Designing a minibinder against a DUF3788 domain

This site asks a binder to cover aromatic side chains while accommodating the charged groups around them. It spans strands and loops of a DUF3788 domain-containing protein from Bacillota, where tyrosines and tryptophans lie among lysines, an arginine and acidic residues. The binder has 68 residues and three helices. All structures and binding outcomes here come from computational prediction, not from experiment.

Target sequence: MENIKREELEKLVEIDKVNTFYNIVNEITKLYDMEQVWNNGGKKWTYEYKFRKSGKTLCAFYFKDNTLGFMIIFGKDERSKLEEIRNELSSDVLETYDNAQTYHDGKWVMFDITDNSILEDLKKLLLIKRKPNRK

Starting binder sequence: EPFPFDLNDEESLFFALFWAEERVQDVSGEDAERLRAEAEELVALYREGEPVPLERLERLIRILISRQ

Computed backbone of the complex, before any changes:
């Protein structure tokens, strides 16, 4: 799928959410050298934007009308690592994490992104999944 | 073991397809290309808003689970 232009994103969400999306993408890009791929979002979403390396997904963003989501999946070992740093995470992030459903071998955590307020927590969660490979 | 997804639920269907897309990358051996092609076809139907053949998806997921 070709790159989705800002104008297309602005048709779905407020400009502030579009700016937040680009800021978070830029921050992740500074830490991780990975493929960044746009996909159609299917019935549930309009667009999907994934960070992947060697066929494995680090995280993904999802767009639909008035909604920007950020998804990260925690396997069994990663959930154990999260418990070790629980006291470093905000209550809002933990509430989202604790309410997320576990399917077979993964806990599927979808964050509703409205601004940059949880960005530093998101970086901590990504570190659980992968050590930065840039710089 | 019970089947881990409710494929008649839209959210569960989304997660099942995402899961299958990820797990098929771990498959090795002679069937690997066939299984990746099946996952790719099912995911493409979903991404284009087309009906997903749920029996095919269930069969694929059961194979992938058995190979873990």
């Amino acid at each position: 799928m070709e790159n989705i232009k800002r104008e297309e994103l602005e048709k779905l969400v407020e400009i502030d959410k579009v700016n937040t999306f680009y800021n978070i993408v830029n921050e992740i890009t500074k830490l991780y050298d990975m493929e960044q791929v746009w996909n159609n979002g299917g019935k549930k979403w309009t667009y999907e934007y994934k960070f992947r390396k060697s066929g494995k997904t680090l995280c993904a963003f999802y767009f639909k009308d008035n909604t920007l989501g950020f998804m990260i999946i925690f396997g069994k070992d990663e959930r154990s690592k999260l418990e070790e740093i629980r006291n470093e995470l905000s209550s809002d992030v933990l509430e989202t994490y604790d309410n997320a459903q576990t399917y077979h071998d993964g806990k599927w955590v979808m964050f509703d992104i409205t601004d940059n307020s949880i960005l530093e927590d998101l970086k901590k969660l990504l570190l659980i999944k992968r050590k930065p490979n840039r710089k | 073991e019970p089947f881990p997804f409710d494929l008649n639920d839209e959210e569960s269907l989304f997660f099942a397809l995402f899961w299958a897309e990820e797990r098929v990358q771990d498959v090795s051996g002679e069937d690997a290309e066939r299984l990746r092609a099946e996952a790719e076809e099912l995911v493409a139907l979903y991404r284009e808003g087309e009906p997903v053949p749920l029996e095919r998806l269930e069969r694929l997921i059961r194979i992938l689970i058995s190979r873990q």

Each design applies its swaps to the working design, the best so far, and is compared with it. Swapped residues always belong to the binder.

1. Q: What follows from E22->D in helix 1? A: The swap is predicted to be tolerated, with little change, and is not kept. E22 hydrogen-bonds to target T57 and its backbone. The shorter D22 keeps the backbone bond and adds a salt bridge and a backbone hydrogen bond to target K56. Binder Q25 gains contact with K56, while binder F14 loses target K44, so gains and losses may cancel.

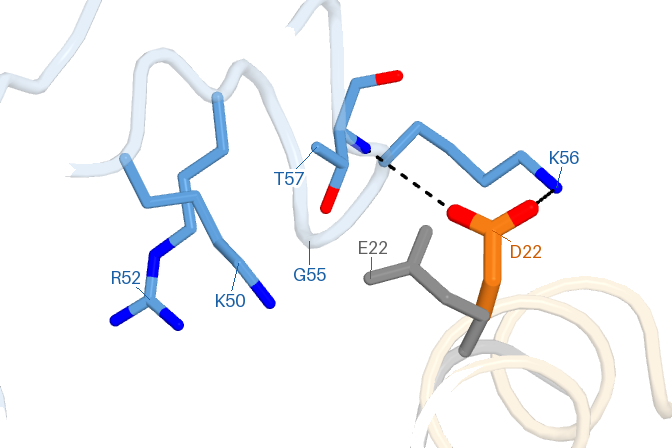
E22->D near target R52, K56 and T57, with the old side chain gray, the new one orange and target residues blue. Throughout, dashed lines are the polar contacts of just the one model drawn; the discussion ignores those that don't recur across predictions.

2. Q: How do F14->L in helix 1 and I65->E in helix 3 fare together? A: The design is predicted to bind worse and is set aside. F14 lies against target K44, W45, Y62 and M71, whereas L14 only grazes W45. E65 stays against target H104 and adds a hydrogen bond, but binder Q68 loses its bonds to H104 and target D105. Lost aromatic coverage is a plausible cause, though neither swap is tested alone.

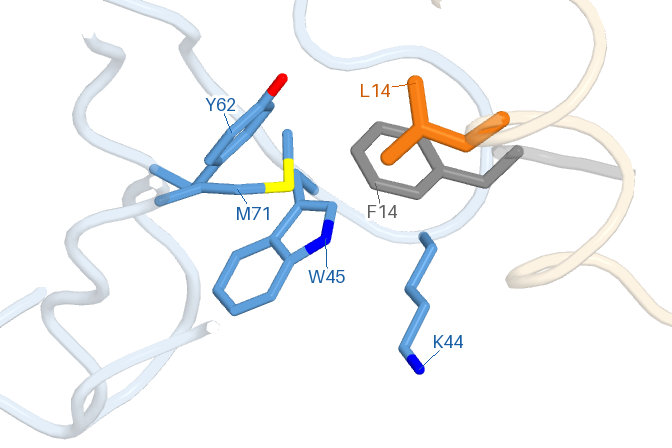
F14->L with target K44, W45, Y62 and M71.

3. Q: What does F15->V in helix 1 do? A: Predicted affinity is higher, and this becomes the working design. V15 rests against target Y103 and W108, as F15 does. Elsewhere, binder F14 loses target K44, binder W19 loses W108, and binder R23 loses its salt bridge to target D105. The contacts do not explain the gain, although a compact hydrophobic group may fit more easily against these rings.

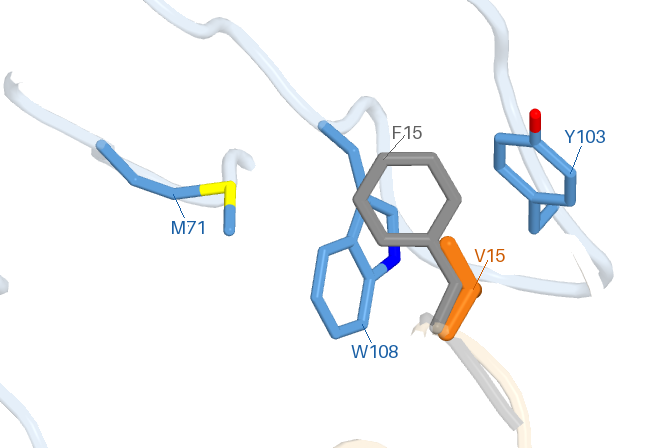
F15->V with target M71, Y103 and W108.

4. Q: What is the effect of reversing a charge in helix 1 with E10->R? A: The predicted effect is negative, so E10 stays. In the working design, E10 only brushes target K43, and R10 has no stable partner. Little direct contact is lost, but a positive charge near that lysine may be unfavorable.

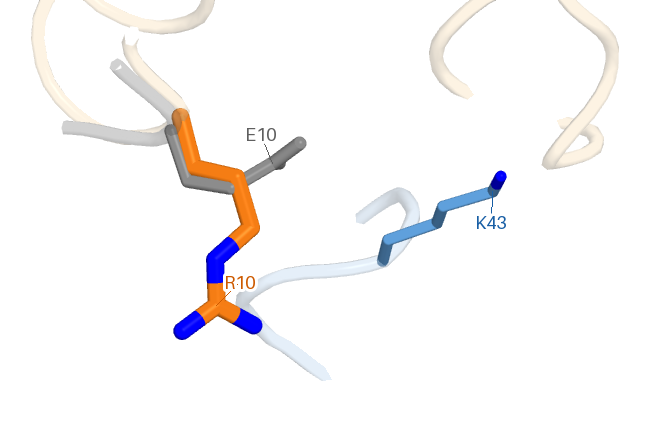
E10->R with target K43.

5. Q: What happens with E21->Q and R23->M, both in helix 1? A: The pair is predicted to be damaging and is dropped. The salt bridge from E21 to target K50 becomes a neutral hydrogen bond. M23 removes a positive charge near target K56 but makes only glancing contact with K56 and target D105. Losing the ion pair may outweigh any relief from repulsion, though the two effects are not separated.

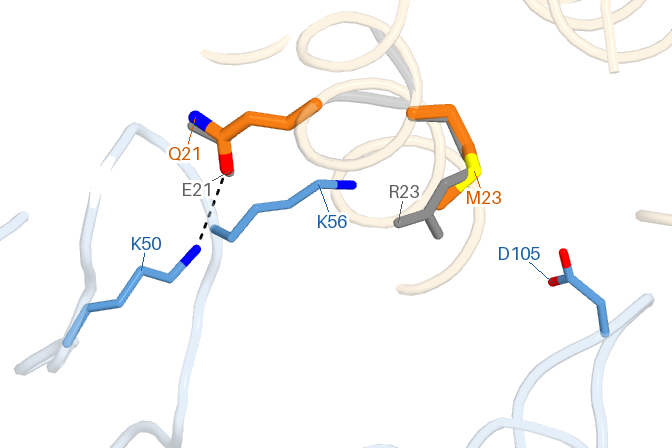
E21->Q and R23->M with target K50, K56 and D105.

6. Q: How does the binder respond to F5->Y in the opening loop and I65->H in helix 3? A: It is predicted to bind much worse, and neither swap is kept. Y5 touches target Y103 and H104 just as F5 does, and H65 meets H104 just as I65 does. The contacts leave the large drop unexplained. Both swaps add polar atoms without new hydrogen bonds to the target, which could make them costly to bury.

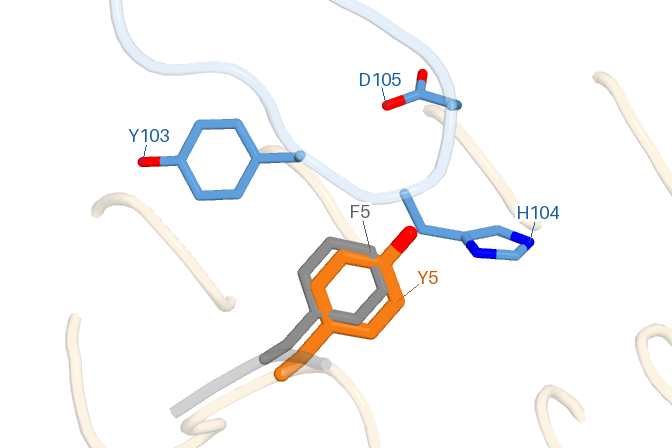
F5->Y with target Y103, H104 and D105.

7. Q: What comes of R47->Y in helix 2? A: Predicted affinity is lower, so R47 remains. Both side chains lie against target N39 and N40. Tyrosine removes a like charge near target K50 and adds a backbone hydrogen bond to N40, but turns the salt bridge with target E48 into a hydrogen bond. The binder's own E48 loses its bond to N40, and binder Q68 its bond to target D105. New salt bridges from binder E10 and E21 to target K43 and R52, respectively, apparently do not compensate.

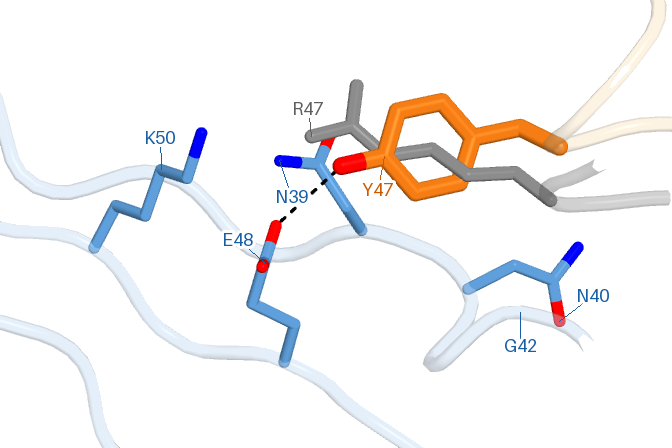
R47->Y with target N39, N40, E48 and K50.

8. Q: Does E11->D in helix 1 change the outcome? A: Predicted binding is about the same, and the working design keeps E11. Either acid forms a salt bridge with target K44, probably because the flexible lysine can accommodate both lengths.

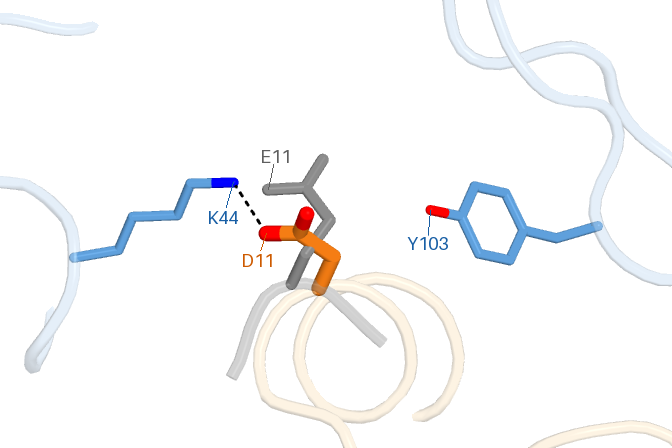
E11->D with target K44 and Y103.

9. Q: How does Y46->V in helix 2 fare? A: It is predicted to be strongly damaging and is discarded. Y46 lies against target G42, which valine scarcely reaches, although binder R47 gains a backbone hydrogen bond to target N40. Glycine leaves the loop backbone exposed, and a short, branched side chain may cover it poorly or disturb the binder's helix.

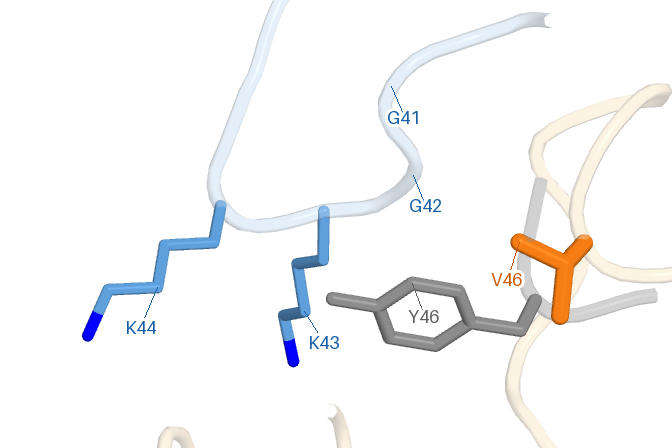
Y46->V with target G41, G42, K43 and K44.

10. Q: What follows from V15->L in helix 1? A: The design is predicted to bind worse, so V15 stays. Leucine still meets target Y103 and W108, while binder F14 regains target K44 and binder R23 regains its salt bridge to target D105. More contacts need not mean a better fit. Both leucine and phenylalanine trail valine, suggesting that this spot suits a smaller side chain.

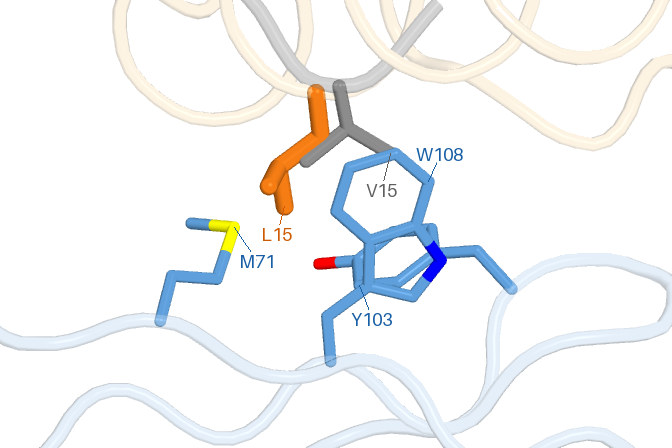
V15->L with target M71, Y103 and W108.

11. Q: What do V15->H and E21->M in helix 1 do together? A: The predicted effect is strongly negative, and both are dropped. H15 keeps valine's contacts with target Y103 and W108, but puts a larger, polar ring there. M21 gives up the salt bridge to target K50 and finds no lasting partner, while binder R23 regains its bridge to target D105. Either swap could account for the loss.

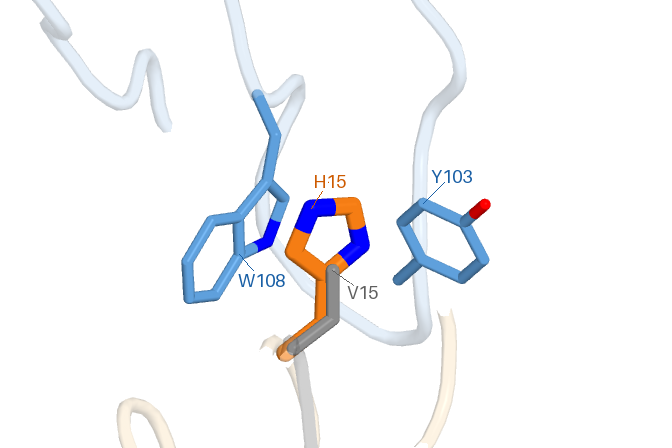
V15->H with target Y103 and W108.

12. Q: What is the result of combining E22->D with Q25->A in helix 1? A: The pair is predicted to be advantageous and enters the working design. D22 keeps the hydrogen bonds to target T57, adds a salt bridge to target R52 and shifts its packing from T57 to target K56. A25 touches K56 as well as target G55, which Q25 already meets. Binder R47 gains a backbone hydrogen bond with target G42, while binder F18 loses target I73. Shorter side chains may let the helix settle closer. E22->D alone is neutral in design 1, but that design still carries F15 and alanine is never tested alone, so the credit stays with the pair.

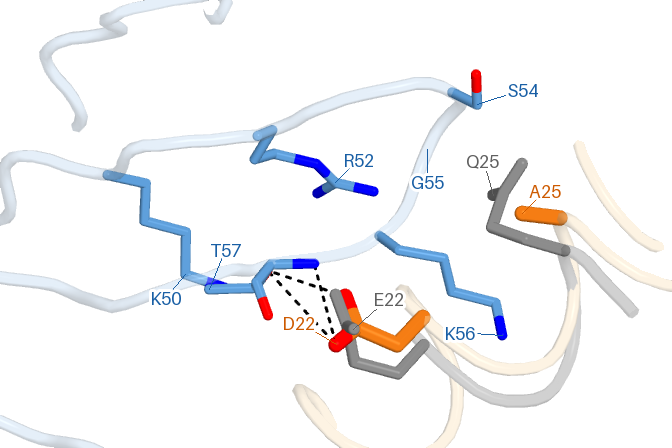
E22->D and Q25->A with target R52, G55, K56 and T57.

13. Q: What does adding a hydroxyl with F18->Y in helix 1 do? A: The swap is predicted to be tolerated, without a clear gain, so F18 stays. The ring keeps its contact with target W108 and trades target E48 for target K50. These charged neighbors may leave a polar edge that accepts the hydroxyl.

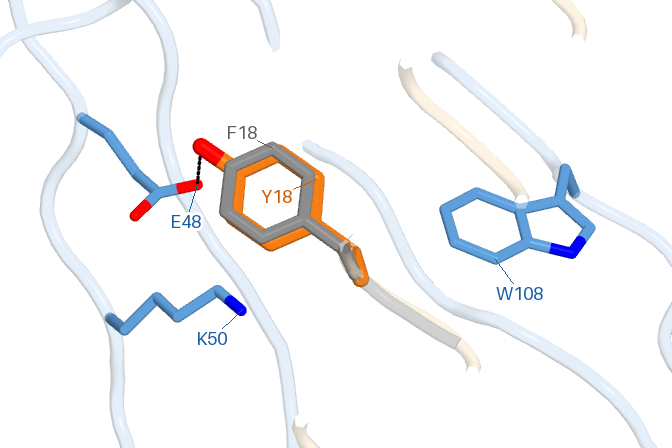
F18->Y with target E48, K50 and W108.

14. Q: What is the effect of reversing a charge in helix 1 with R23->E? A: The design is predicted to bind better and becomes the working design. R23 forms a salt bridge with target D105 at this stage, but also sits near the positive target K56. E23 gives up the bridge and only skims K56, while binder D22 gains a backbone hydrogen bond to K56 and closer packing with target T57. Replacing a repelling charge probably helps the neighboring acid settle.

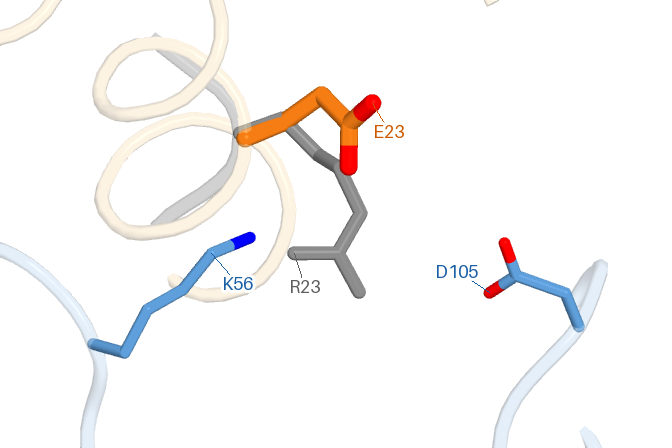
R23->E with target K56 and D105.

15. Q: How do E11->M in helix 1 and Y46->E in helix 2 fare? A: Predicted affinity is essentially unchanged, and neither is adopted. M11 replaces the salt bridge to target K44 with nonpolar contact. E46 loses tyrosine's packing against target G42 and only brushes G41, G42 and K43. Lost packing alone therefore may not explain the valine result in design 9. Glutamate might compensate through its charge or its suitability for a helix, or M11 might offset a loss.

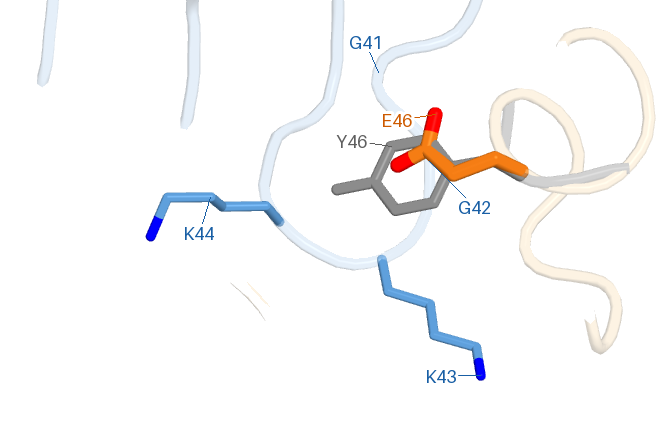
Y46->E with target G41, G42, K43 and K44.

16. Q: What happens with F18->H and D22->T in helix 1? A: Predicted affinity is far lower, and the pair is discarded. H18 keeps target W108 and hydrogen-bonds to target E48, but loses phenylalanine's contacts with target K50 and Y62. T22 gives up aspartate's links to target R52, K56 and T57, and merely grazes G55. Binder E21 and A25 also lose contact with R52 and K56, respectively, though binder F14 gains W108. The loss of this polar network is a likely contributor, but H18 may share the blame.

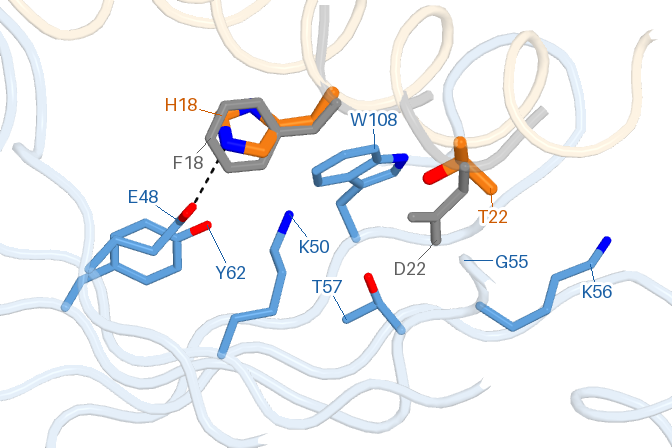
F18->H and D22->T with target E48, K50, K56, T57, Y62 and W108.

17. Q: What comes of E10->L and F18->M in helix 1? A: The pair is predicted to be severely damaging and is not kept. The variant cannot be placed reliably on the target, so its contacts are unknown. In the working design, E10 hardly meets target K43, while F18 lies against target K50, Y62 and W108. That makes the lost ring the likelier cause, although position 10 is also sensitive in design 4.

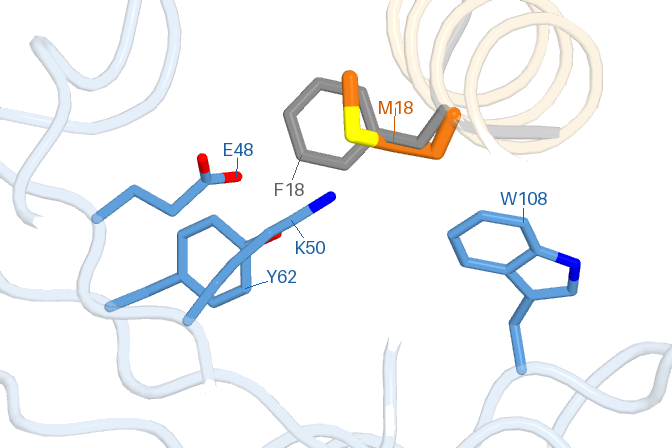
F18->M, with the variant laid onto the earlier design's pose, beside target E48, K50, Y62 and W108.

18. Q: What does D22->E in helix 1 do? A: The design is predicted to bind much worse, so D22 stays. Glutamate keeps the hydrogen bonds and packing with target K56 and T57, but loses the salt bridge to target R52, and binder E21 loses contact with R52 too. The two acids perform alike in design 1, where neither pairs with R52. Length seems to matter once the surrounding swaps allow aspartate to form that bridge.

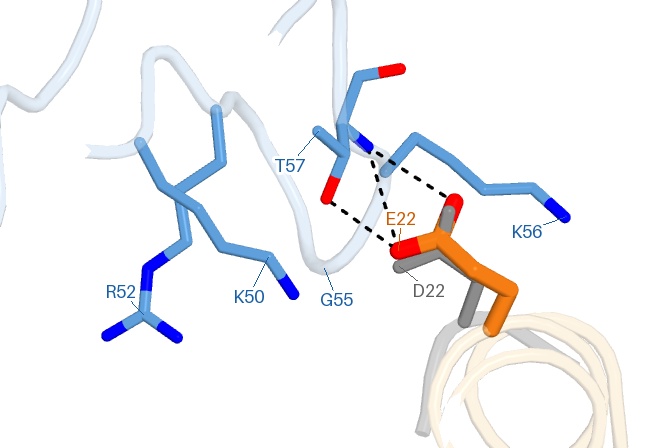
D22->E with target R52, K56 and T57.

The best overall is design 14, which carries F15->V, E22->D, R23->E and Q25->A. It is predicted to bind far better than the starting binder, and its interface is modelled with confidence.

Final binder sequence: EPFPFDLNDEESLFVALFWAEDEVADVSGEDAERLRAEAEELVALYREGEPVPLERLERLIRILISRQ

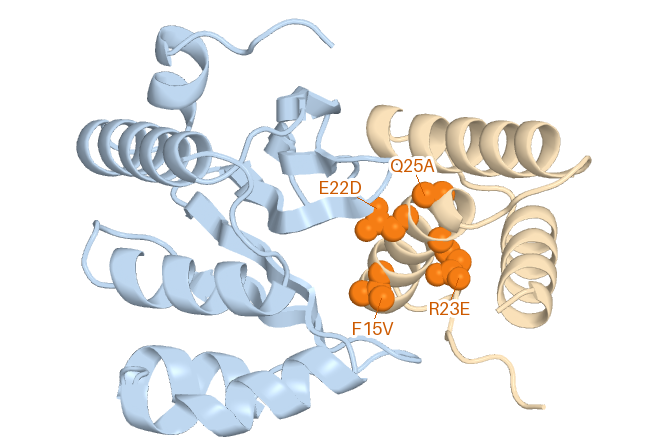
The whole final complex, with the target pale blue, the binder pale orange and the side chains that differ from the start as orange spheres.

What this target wants from a binder

The predictions favor a first helix that covers the target's aromatic patch with well-sized hydrophobic groups. Binder F14 meets target Y62 and M71, a compact V15 meets Y103 and W108, and phenylalanine or tyrosine at binder position 18 meets K50 and W108.

Along the basic edge, they favor acids: binder E21 for target K50, D26 for target K56, and especially the short D22 for target R52 and T57, alongside a small A25. Glutamate is preferred to arginine at binder positions 10 and 23, while position 11 is permissive.

Binder R47 pairs with target E48, and Y46 covers the glycine loop, although glutamate is tolerated there alongside M11. Binder F5, W19 and I65 surround target H104, with W19 untested.

The predictions argue against leucine or phenylalanine at binder position 15, valine at 46, tyrosine at 47 and a longer acid at 22 once its neighbors are adjusted. Neutralizing E21, replacing F14 or F18 with leucine, histidine or methionine as tried here, and adding polarity at positions 5 and 65 also look unfavorable, though that evidence comes only from paired swaps.